# Nanobody substitutions at the surface of an Mth938-like protein

A glutamate sits on a strand of the Mth938-like domain-containing protein from Alphaproteobacteria, placing an acidic side chain in the company of a phenylalanine and a methionine. The site considered here extends from these strand residues to neighbouring loops and helices, one of which carries a second glutamate.

Target sequence: MRALAWRDAPAVDALTVAHLGDLFDLEIQPEFLLVGTGAGLRQPPRAFVRELEGRGIGVEAMDSRAAARAWGVLRAEDRWIVAALMPLV

Starting nanobody (VHH): EVQLVESGGGLVQPGGSLRLSCAASKFTIKFYTMSWVRQAPGKGLEWIGRIDARGTTNYNPSLESLVTISRDNSKNTLYLQMNSLRAEDTATYYCARAAVYAPPGSTDAFYWGQGTTVTVSS

The two are predicted to dock like this:
């Protein structure tokens, strides 16, 4: 399992696949991307979601505290996923 | 934003069959775990089953012989086929996009439809 923790996160409404860097430079594509959107839930742009879905990857967005908790549960279940987390502030 | 709309509910006689539909918009269902959940009048939520991104289904063991979950990815639509309906199957039926951490049997979901009501009565 792989995670990206942004130090200087883009605004959620400006998020693009390029902001993920090499997060998906993997031999096997993950089941989905878990996105932590900071202190509160904000939906990623539809274009961002559509591009990832076009690669066979679903996108699940939640606030970053919820994402961190979900990450822990998903690791315990050996799920093949990746995460990108925005800071809380 | 994400929207799920159930349809196909109504009045059906005991022993009958019914197919419910759930049209999804603003996301592509084939990449997510989708579930059906029902709520009988005055009762809690009851998990019916799910279909995951790989197309693998899991069902509530008490309903497994009576229900089939399927999807048509070209129509972005989830289906619930129900057979041999009984009065106790009277409920509001919801489709949902399951929470990513929810195991089979869990009703935890990030997005819910409005529900469609099925009444099984003579």
């Amino acid at each position: 399992m792989r995670a990206l923790a942004w130090r200087d996160a883009p605004a959620v409404d400006a998020l693009t696949v390029a902001h993920l860097g090499d997060l998906f430079d993997l031999e096997i594509q993950p089941e989905f991307l878990l996105v932590g959107t900071g202190a509160g839930l904000r939906q990623p742009p539809r274009a961002f979601v559509r591009e990832l879905e076009g690669r066979g990857i679903g996108v699940e967005a939640m606030d970053s505290r919820a994402a961190a908790r979900a990450w822990g549960v998903l690791r315990a279940e050996d799920r093949w996923i990746v995460a990108a987390l925005m800071p809380l502030v | 934003e994400v929207q799920l709309v159930e349809s196909g509910g109504g009045l059906v006689q005991p022993g009958g069959s019914l197919r419910l539909s759930c049209a999804a918009s603003k996301f592509t269902i084939k990449f997510y775990t989708m579930s059906w959940v029902r709520q009988a009048p005055g009762k809690g939520l009851e998990w019916i089953g799910r279909i995951d991104a790989r197309g693998t289904t899991n069902y509530n063991p008490s309903l497994e012989s009576l229900v089939t979950i399927s999807r048509d990815n070209s129509k972005n639509t989830l289906y619930l086929q129900m057979n041999s309906l009984r009065a106790e199957d009277t409920a509001t039926y919801y489709c949902a996009r399951a929470a990513v951490y929810a195991p089979p049997g869990s009703t935890d979901a990030f997005y819910w439809g409005q529900g469609t009501t099925v009444t099984v009565s003579s």

All structures and binding effects described here are computed, not measured. The starting nanobody meets the target through two of its binding loops: CDR1 lies against the helical glutamate, E53, and CDR3 against the strand glutamate, E60. Each trial makes one substitution in the nanobody and is compared with the baseline, the best design up to that point.

## Y101A

Alanine replaces Y101 in CDR3, whose ring rests on target V73. The substitution is predicted to be harmful. The variant cannot be placed reliably on the target, so lost nonpolar contact is only a plausible explanation.

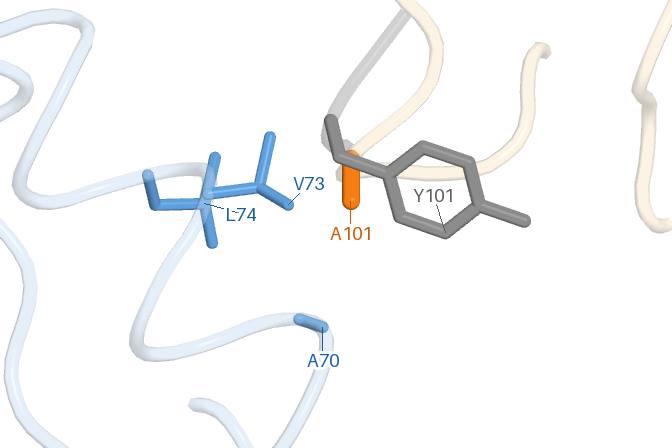
Y101A near target A70, V73 and L74, with the old side chain in gray, the new in orange and target residues in blue. Only one of the repeated predictions is pictured each time, with dashes for its possible hydrogen bonds; the discussion ignores those that don't recur across predictions.

## Y32I

In CDR1, Y32 lies against target E53, G58 and V59, hydrogen bonding to E53 and the V59 backbone. With isoleucine in its place, predicted affinity decreases. The modelled arrangement is uncertain, but an isoleucine side chain offers neither a ring nor a hydrogen-bonding group.

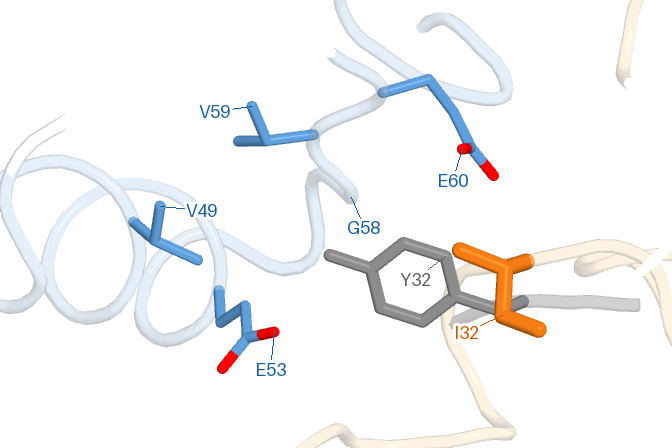
Y32I beside target E53, G58 and V59.

## F31K

The adjacent binder residue, F31, contacts target E53 and G56 and here becomes lysine. This variant is predicted to bind more weakly. No dependable structure emerges, though the result suggests that a positive charge near E53 does not make up for lost hydrophobic surface.

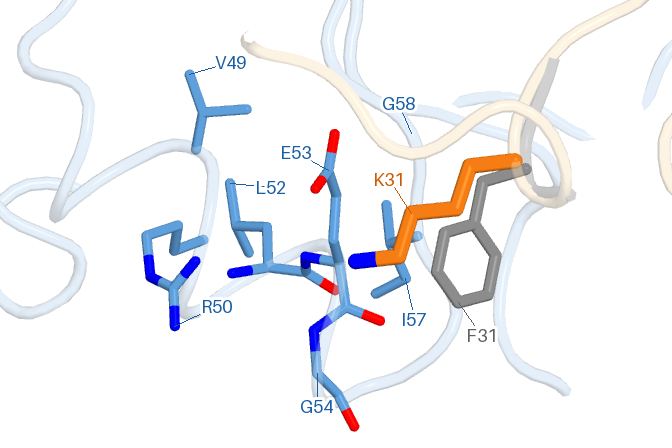
F31K, overlaid on the earlier design's pose, near target E53, I57 and G58.

## A53R

A53 in CDR2 has no consistent contact with the target. Replacing it with arginine is predicted to be helpful, and the variant becomes the baseline. Binder R53 lies against target E31 and hydrogen bonds to the backbones of target E31 and G56. Elsewhere, binder Y32 gains contact with target F32, and binder V100 with target L74. Arginine's length and hydrogen-bond donors probably let CDR2 reach loop carbonyls that alanine cannot.

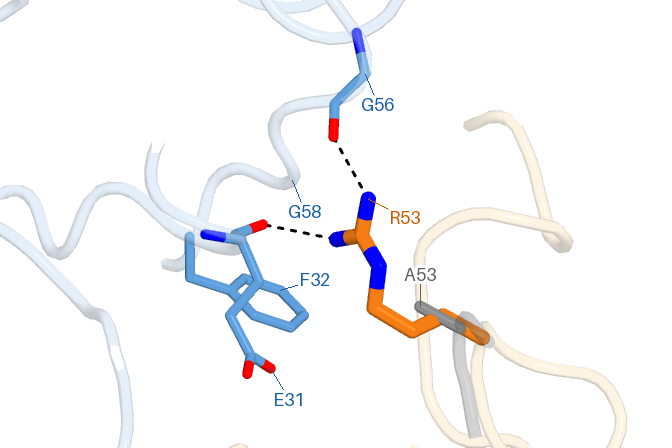
A53R with target E31, F32, G56 and G58.

## R97V

Valine replaces R97 of CDR3, which hydrogen bonds to the backbone of target V59 and forms a salt bridge with E60. The change is predicted to be damaging. V97 makes no lasting contact, and binder F110 loses target M62, although the backbone of binder V100 gains a bond to E60. A short, nonpolar side chain presumably cannot hold the strand as arginine does.

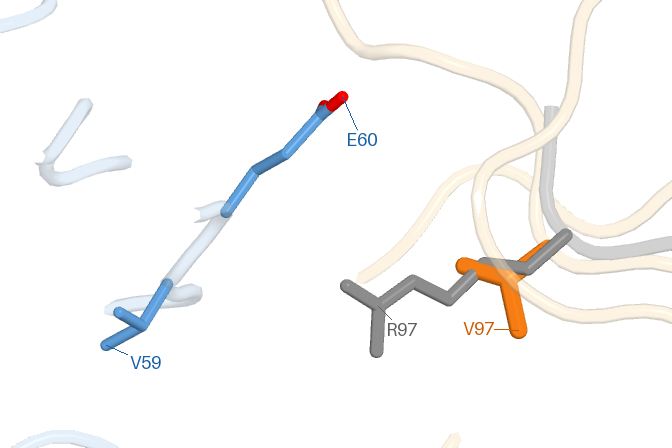
R97V beside target V59 and E60.

## F31L

Binder F31, which rests on target E53 and G56, is changed to leucine. Predicted affinity increases, and L31 is carried forward. Leucine touches the same two residues, so the contacts alone do not explain the gain; a smaller, more flexible hydrophobic group may fit better where helix meets loop.

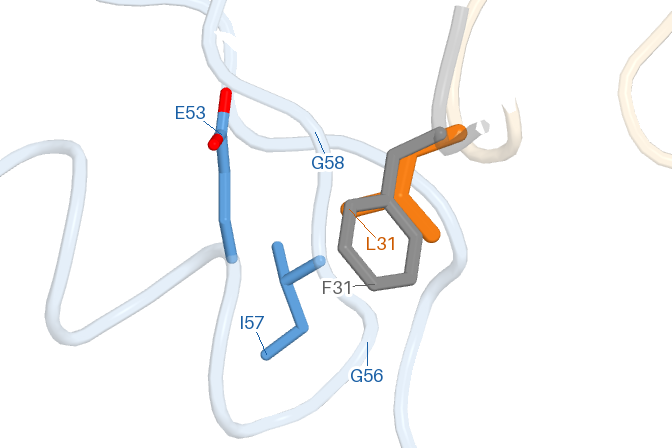
F31L near target E53, G56, I57 and G58.

## V100T

V100 in CDR3 sits against target F32, E60 and L74, with its backbone hydrogen bonded to R79. Threonine, similar in shape but polar, is predicted to be harmful here. It adds a hydrogen bond to E60 but loses L74, and the salt bridge from binder R97 to E60 disappears. The new bond probably fails to repay the cost of putting a hydroxyl in largely hydrophobic surroundings.

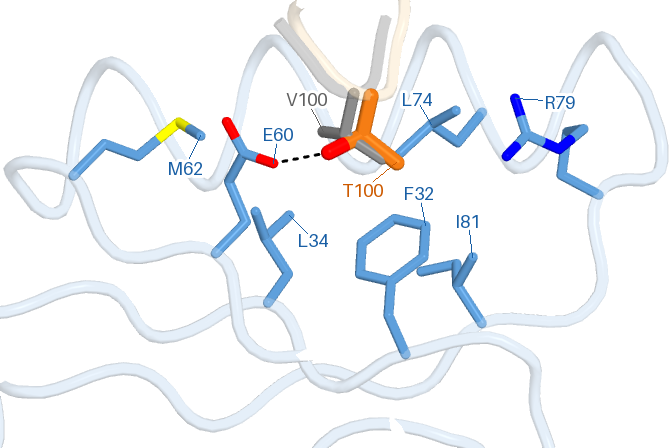
V100T among target F32, E60, L74 and R79.

## L31Y

Tyrosine takes the place of binder L31, which contacts target E53 and G56. The resulting nanobody is predicted to bind more weakly. The partners are again unchanged, but leucine now outranks both aromatic residues, which suggests a preference for a compact nonpolar group.

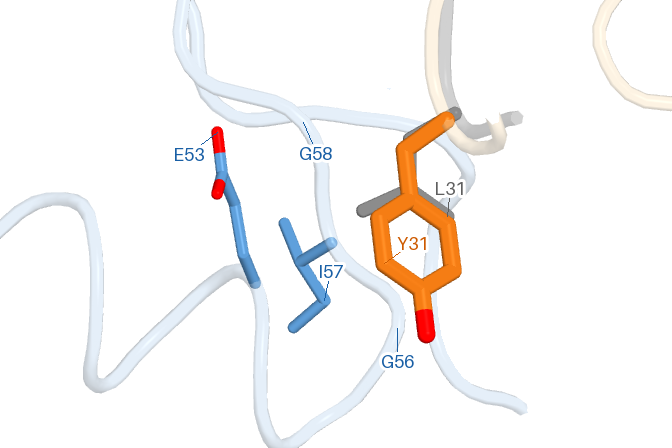
L31Y alongside target E53, G56, I57 and G58.

## K26W

K26 in CDR1 leans on target R46 and is exchanged for tryptophan. The substitution is predicted to be tolerated, without gain, so the baseline keeps lysine. The indole covers target P44 and V49 as well as R46, yet the extra contact appears to be worth little.

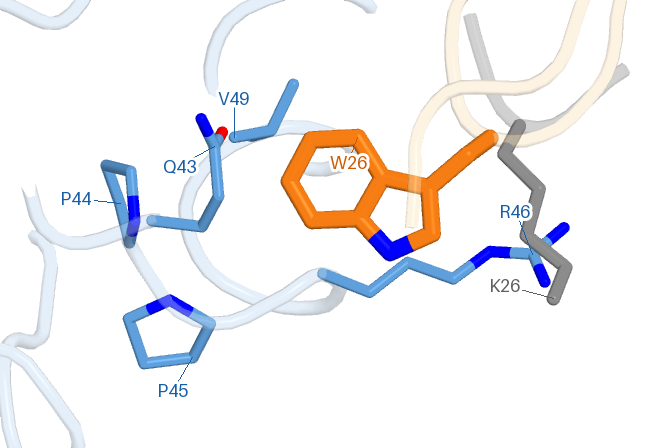
K26W near target P44, R46 and V49.

## F110A

F110 in CDR3, whose ring lies on target E60 and M62, is cut back to alanine. The variant is predicted to bind more tightly and becomes the baseline. A110 retains contact with E60, while binder Y101 now reaches M62 and the backbone of binder V100 hydrogen bonds to E60. The salt bridge between binder R97 and E60 is lost. Removing the ring may allow the rest of CDR3 to settle more favourably against the strand.

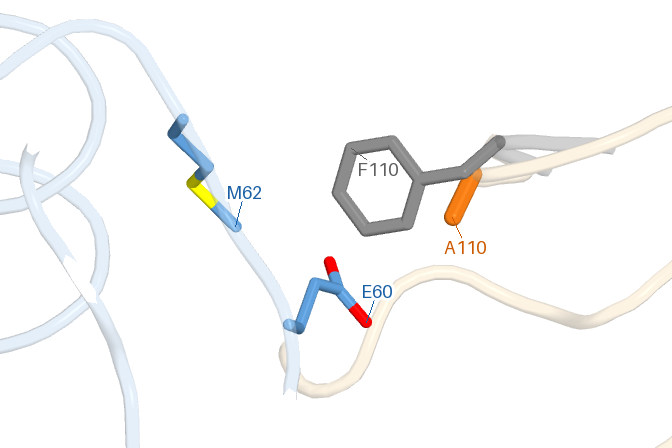
F110A beside target E60 and M62.

## Y32T

Threonine replaces binder Y32, which now contacts target F32, E53 and G58 and hydrogen bonds to E53 and the V59 backbone. Predicted affinity decreases sharply. T32 only grazes target E60, and CDR3 loses the V100 backbone bond to E60, the Y101 contact with M62 and the A110 contact with E60. Binder L31 gains target G58 and the R97 salt bridge returns, but neither compensates. Threonine is probably too short to span helix and strand.

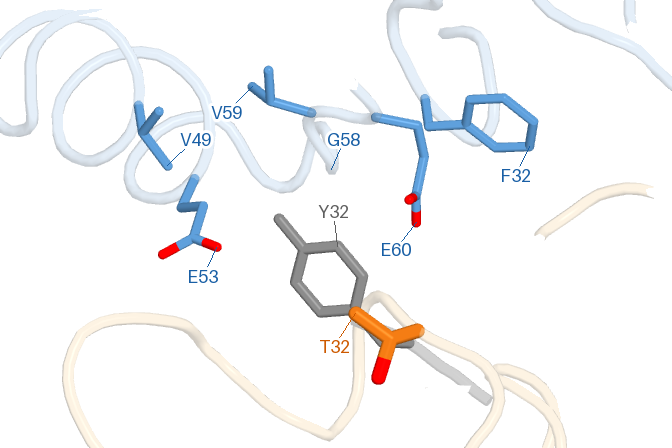
Y32T with target F32, E53, G58, V59 and E60.

## K26G

Glycine removes the side chain of binder K26, which touches target R46. This is predicted to be harmless, and the baseline stands. G26 has no persistent partner on the target, suggesting that the R46 contact is dispensable.

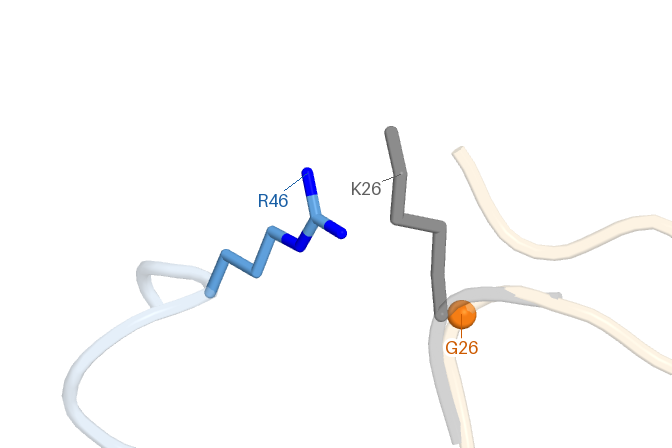
K26G next to target R46.

## Y32F

Phenylalanine removes only the hydroxyl of binder Y32, the residue bonded to target E53 and the V59 backbone. The substitution is predicted to be severely damaging. The ring still meets target F32 and G58, but both hydrogen bonds and the packing against E53 vanish. As with threonine, binder L31 gains G58, R97 regains its salt bridge and A110 loses E60. The comparison points to the hydroxyl as central to this tyrosine's contribution.

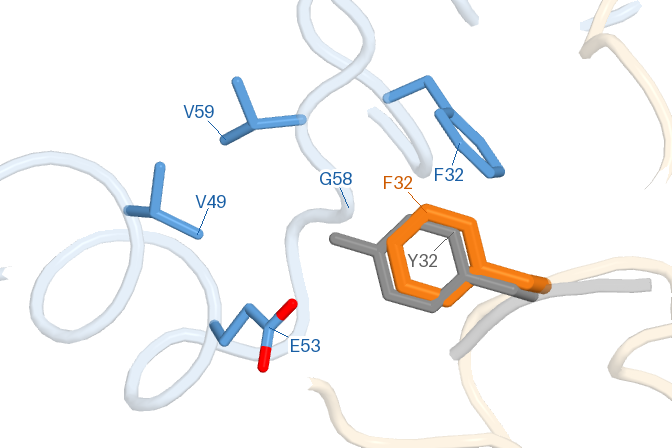
Y32F among target F32, E53, G58 and V59.

## A110Y

Binder A110, in contact with target E60, is enlarged to tyrosine. Predicted affinity decreases. Y110 reaches target M62 and the R97 salt bridge re-forms, but binder Y101 loses target M62 and A70, and V100 loses its backbone bond to E60. This largely reverses the rearrangement seen with F110A, supporting the inference that a ring here competes with Y101.

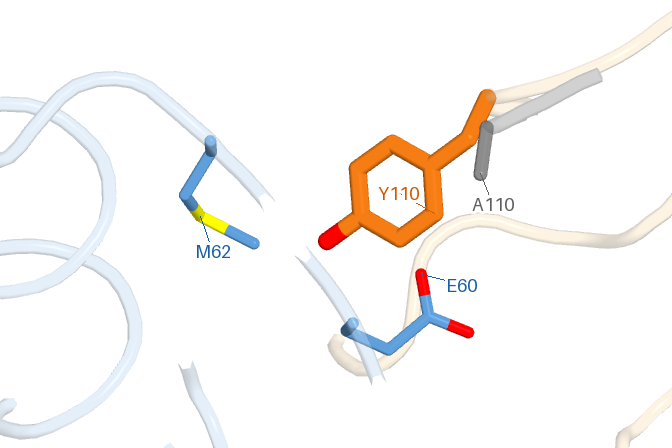
A110Y with target E60 and M62.

## K26Q

Glutamine replaces binder K26 beside target R46. Predicted affinity is essentially unchanged, and lysine stays. Q26 keeps the contact and hydrogen bonds to R46 through both side chain and backbone, but these bonds may merely replace ones made with water.

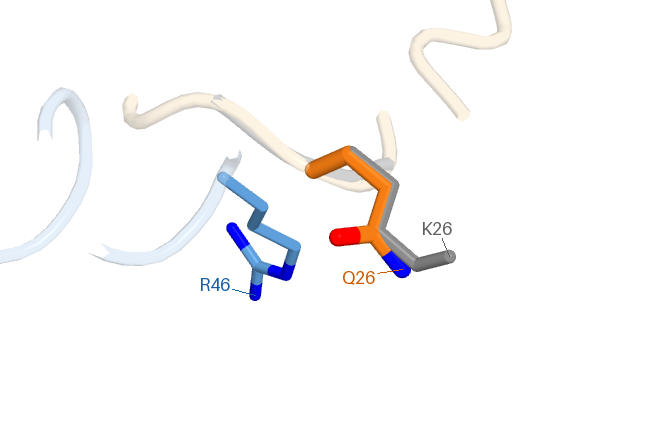
K26Q beside target R46.

## T28D

T28 in CDR1 hydrogen bonds to target E53 through its side chain and backbone. Aspartate is predicted to be tolerated here, with no advantage, and is not retained. The backbone bond survives, the side-chain bond gives way to two negative charges close together, and binder A110 loses target E60. The backbone bond may therefore matter more than the side chain.

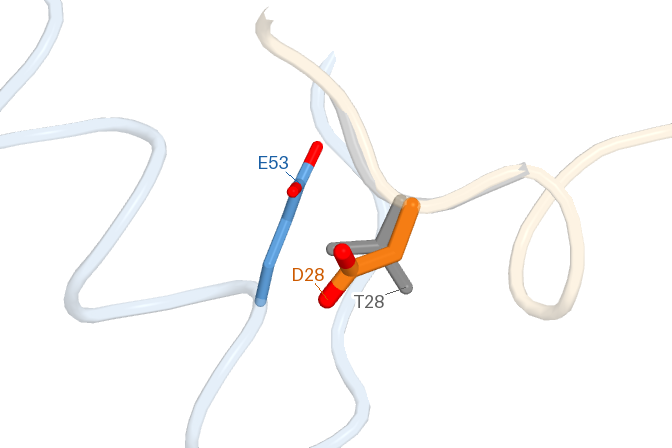
T28D next to target E53.

## F27L

Leucine replaces F27 of CDR1, which only brushes target R46 and E53. The change is predicted to be harmful. L27 keeps a faint contact with E53; binder Y101 loses target A70 and A110 loses E60, while the R97 salt bridge returns. Such indirect effects suggest that F27 helps to shape the binding loops.

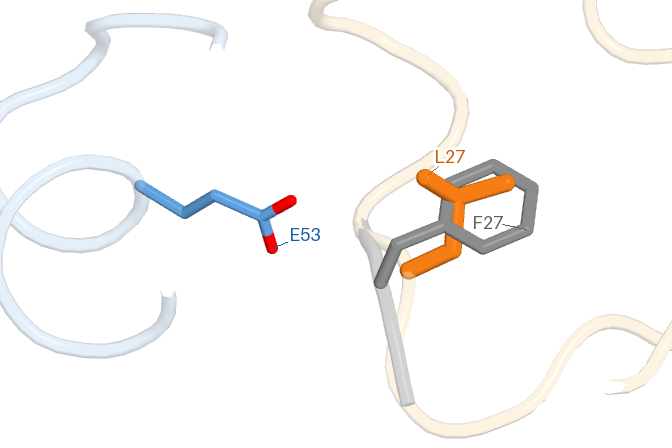
F27L near target E53.

## F27Y

The same lightly engaged binder residue, F27, gains a hydroxyl as tyrosine. This variant is predicted to bind more weakly. Y27 just reaches target E53, the R97 salt bridge forms and binder Y111 rests against target Q43. These contacts do not account for the loss; the hydroxyl may disturb packing within the nanobody.

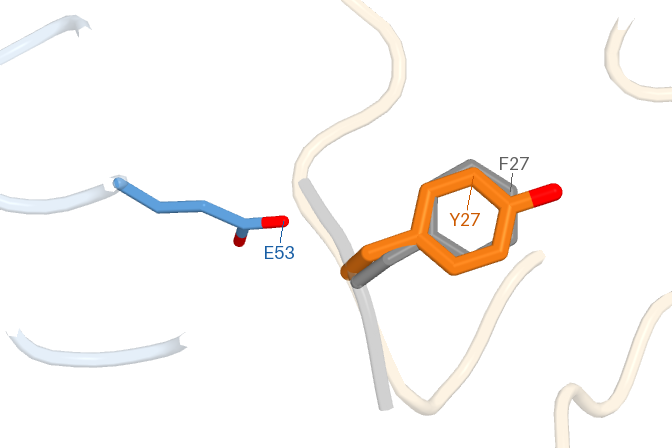
F27Y alongside target E53.

## Y101F

Binder Y101, now lying across target M62, A70 and L74, becomes phenylalanine. The substitution is predicted to be damaging. F101 keeps M62 and A70 but loses L74. Since the tyrosine shows no hydrogen bond to the target, its hydroxyl may serve to extend or position the ring.

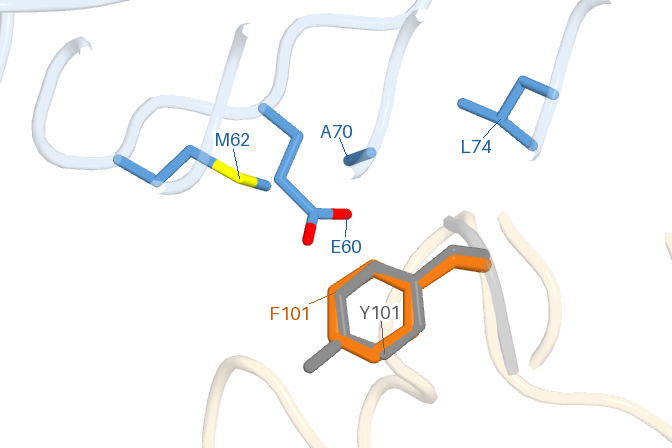
Y101F among target E60, M62, A70 and L74.

## A53R, F31L and F110A together

The best design of the series carries A53R, F31L and F110A, and is predicted to bind far more tightly than the starting nanobody.

Final sequence: EVQLVESGGGLVQPGGSLRLSCAASKFTIKLYTMSWVRQAPGKGLEWIGRIDRRGTTNYNPSLESLVTISRDNSKNTLYLQMNSLRAEDTATYYCARAAVYAPPGSTDAAYWGQGTTVTVSS

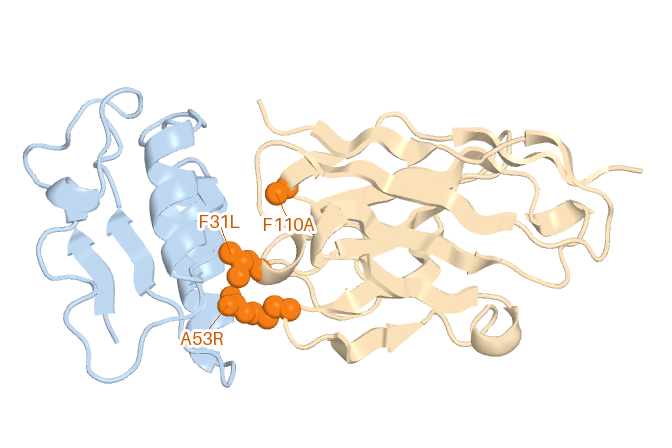
The final complex, with the target in pale blue, the nanobody in pale orange and the side chains changed by A53R, F31L and F110A as orange spheres.

The predictions favour a binder that hydrogen bonds to the target's backbone while covering the nonpolar surface beside it. Tyrosine at binder position 32 matters most among the residues tested, linking target E53 to the V59 backbone. Arginine at binder position 97 also holds the V59 backbone, and arginine at 53 reaches the backbones of target E31 and G56. For hydrophobic contact, the favoured binder residues are leucine at 31, valine at 100 against target F32, and tyrosine at 101 across target M62, A70 and L74. Alanine at binder position 110 and phenylalanine at 27 appear to support this arrangement, whereas position 26 accepts very different residues and 28 tolerates aspartate.

The predictions disfavour removing the hydroxyl from binder Y32 or Y101, shortening R97 to valine, making position 100 polar, placing lysine at 31, or putting an aromatic ring at 31 or 110. A salt bridge to target E60 is a poor guide on its own, since it is absent from the best design and present in several variants predicted to bind more weakly.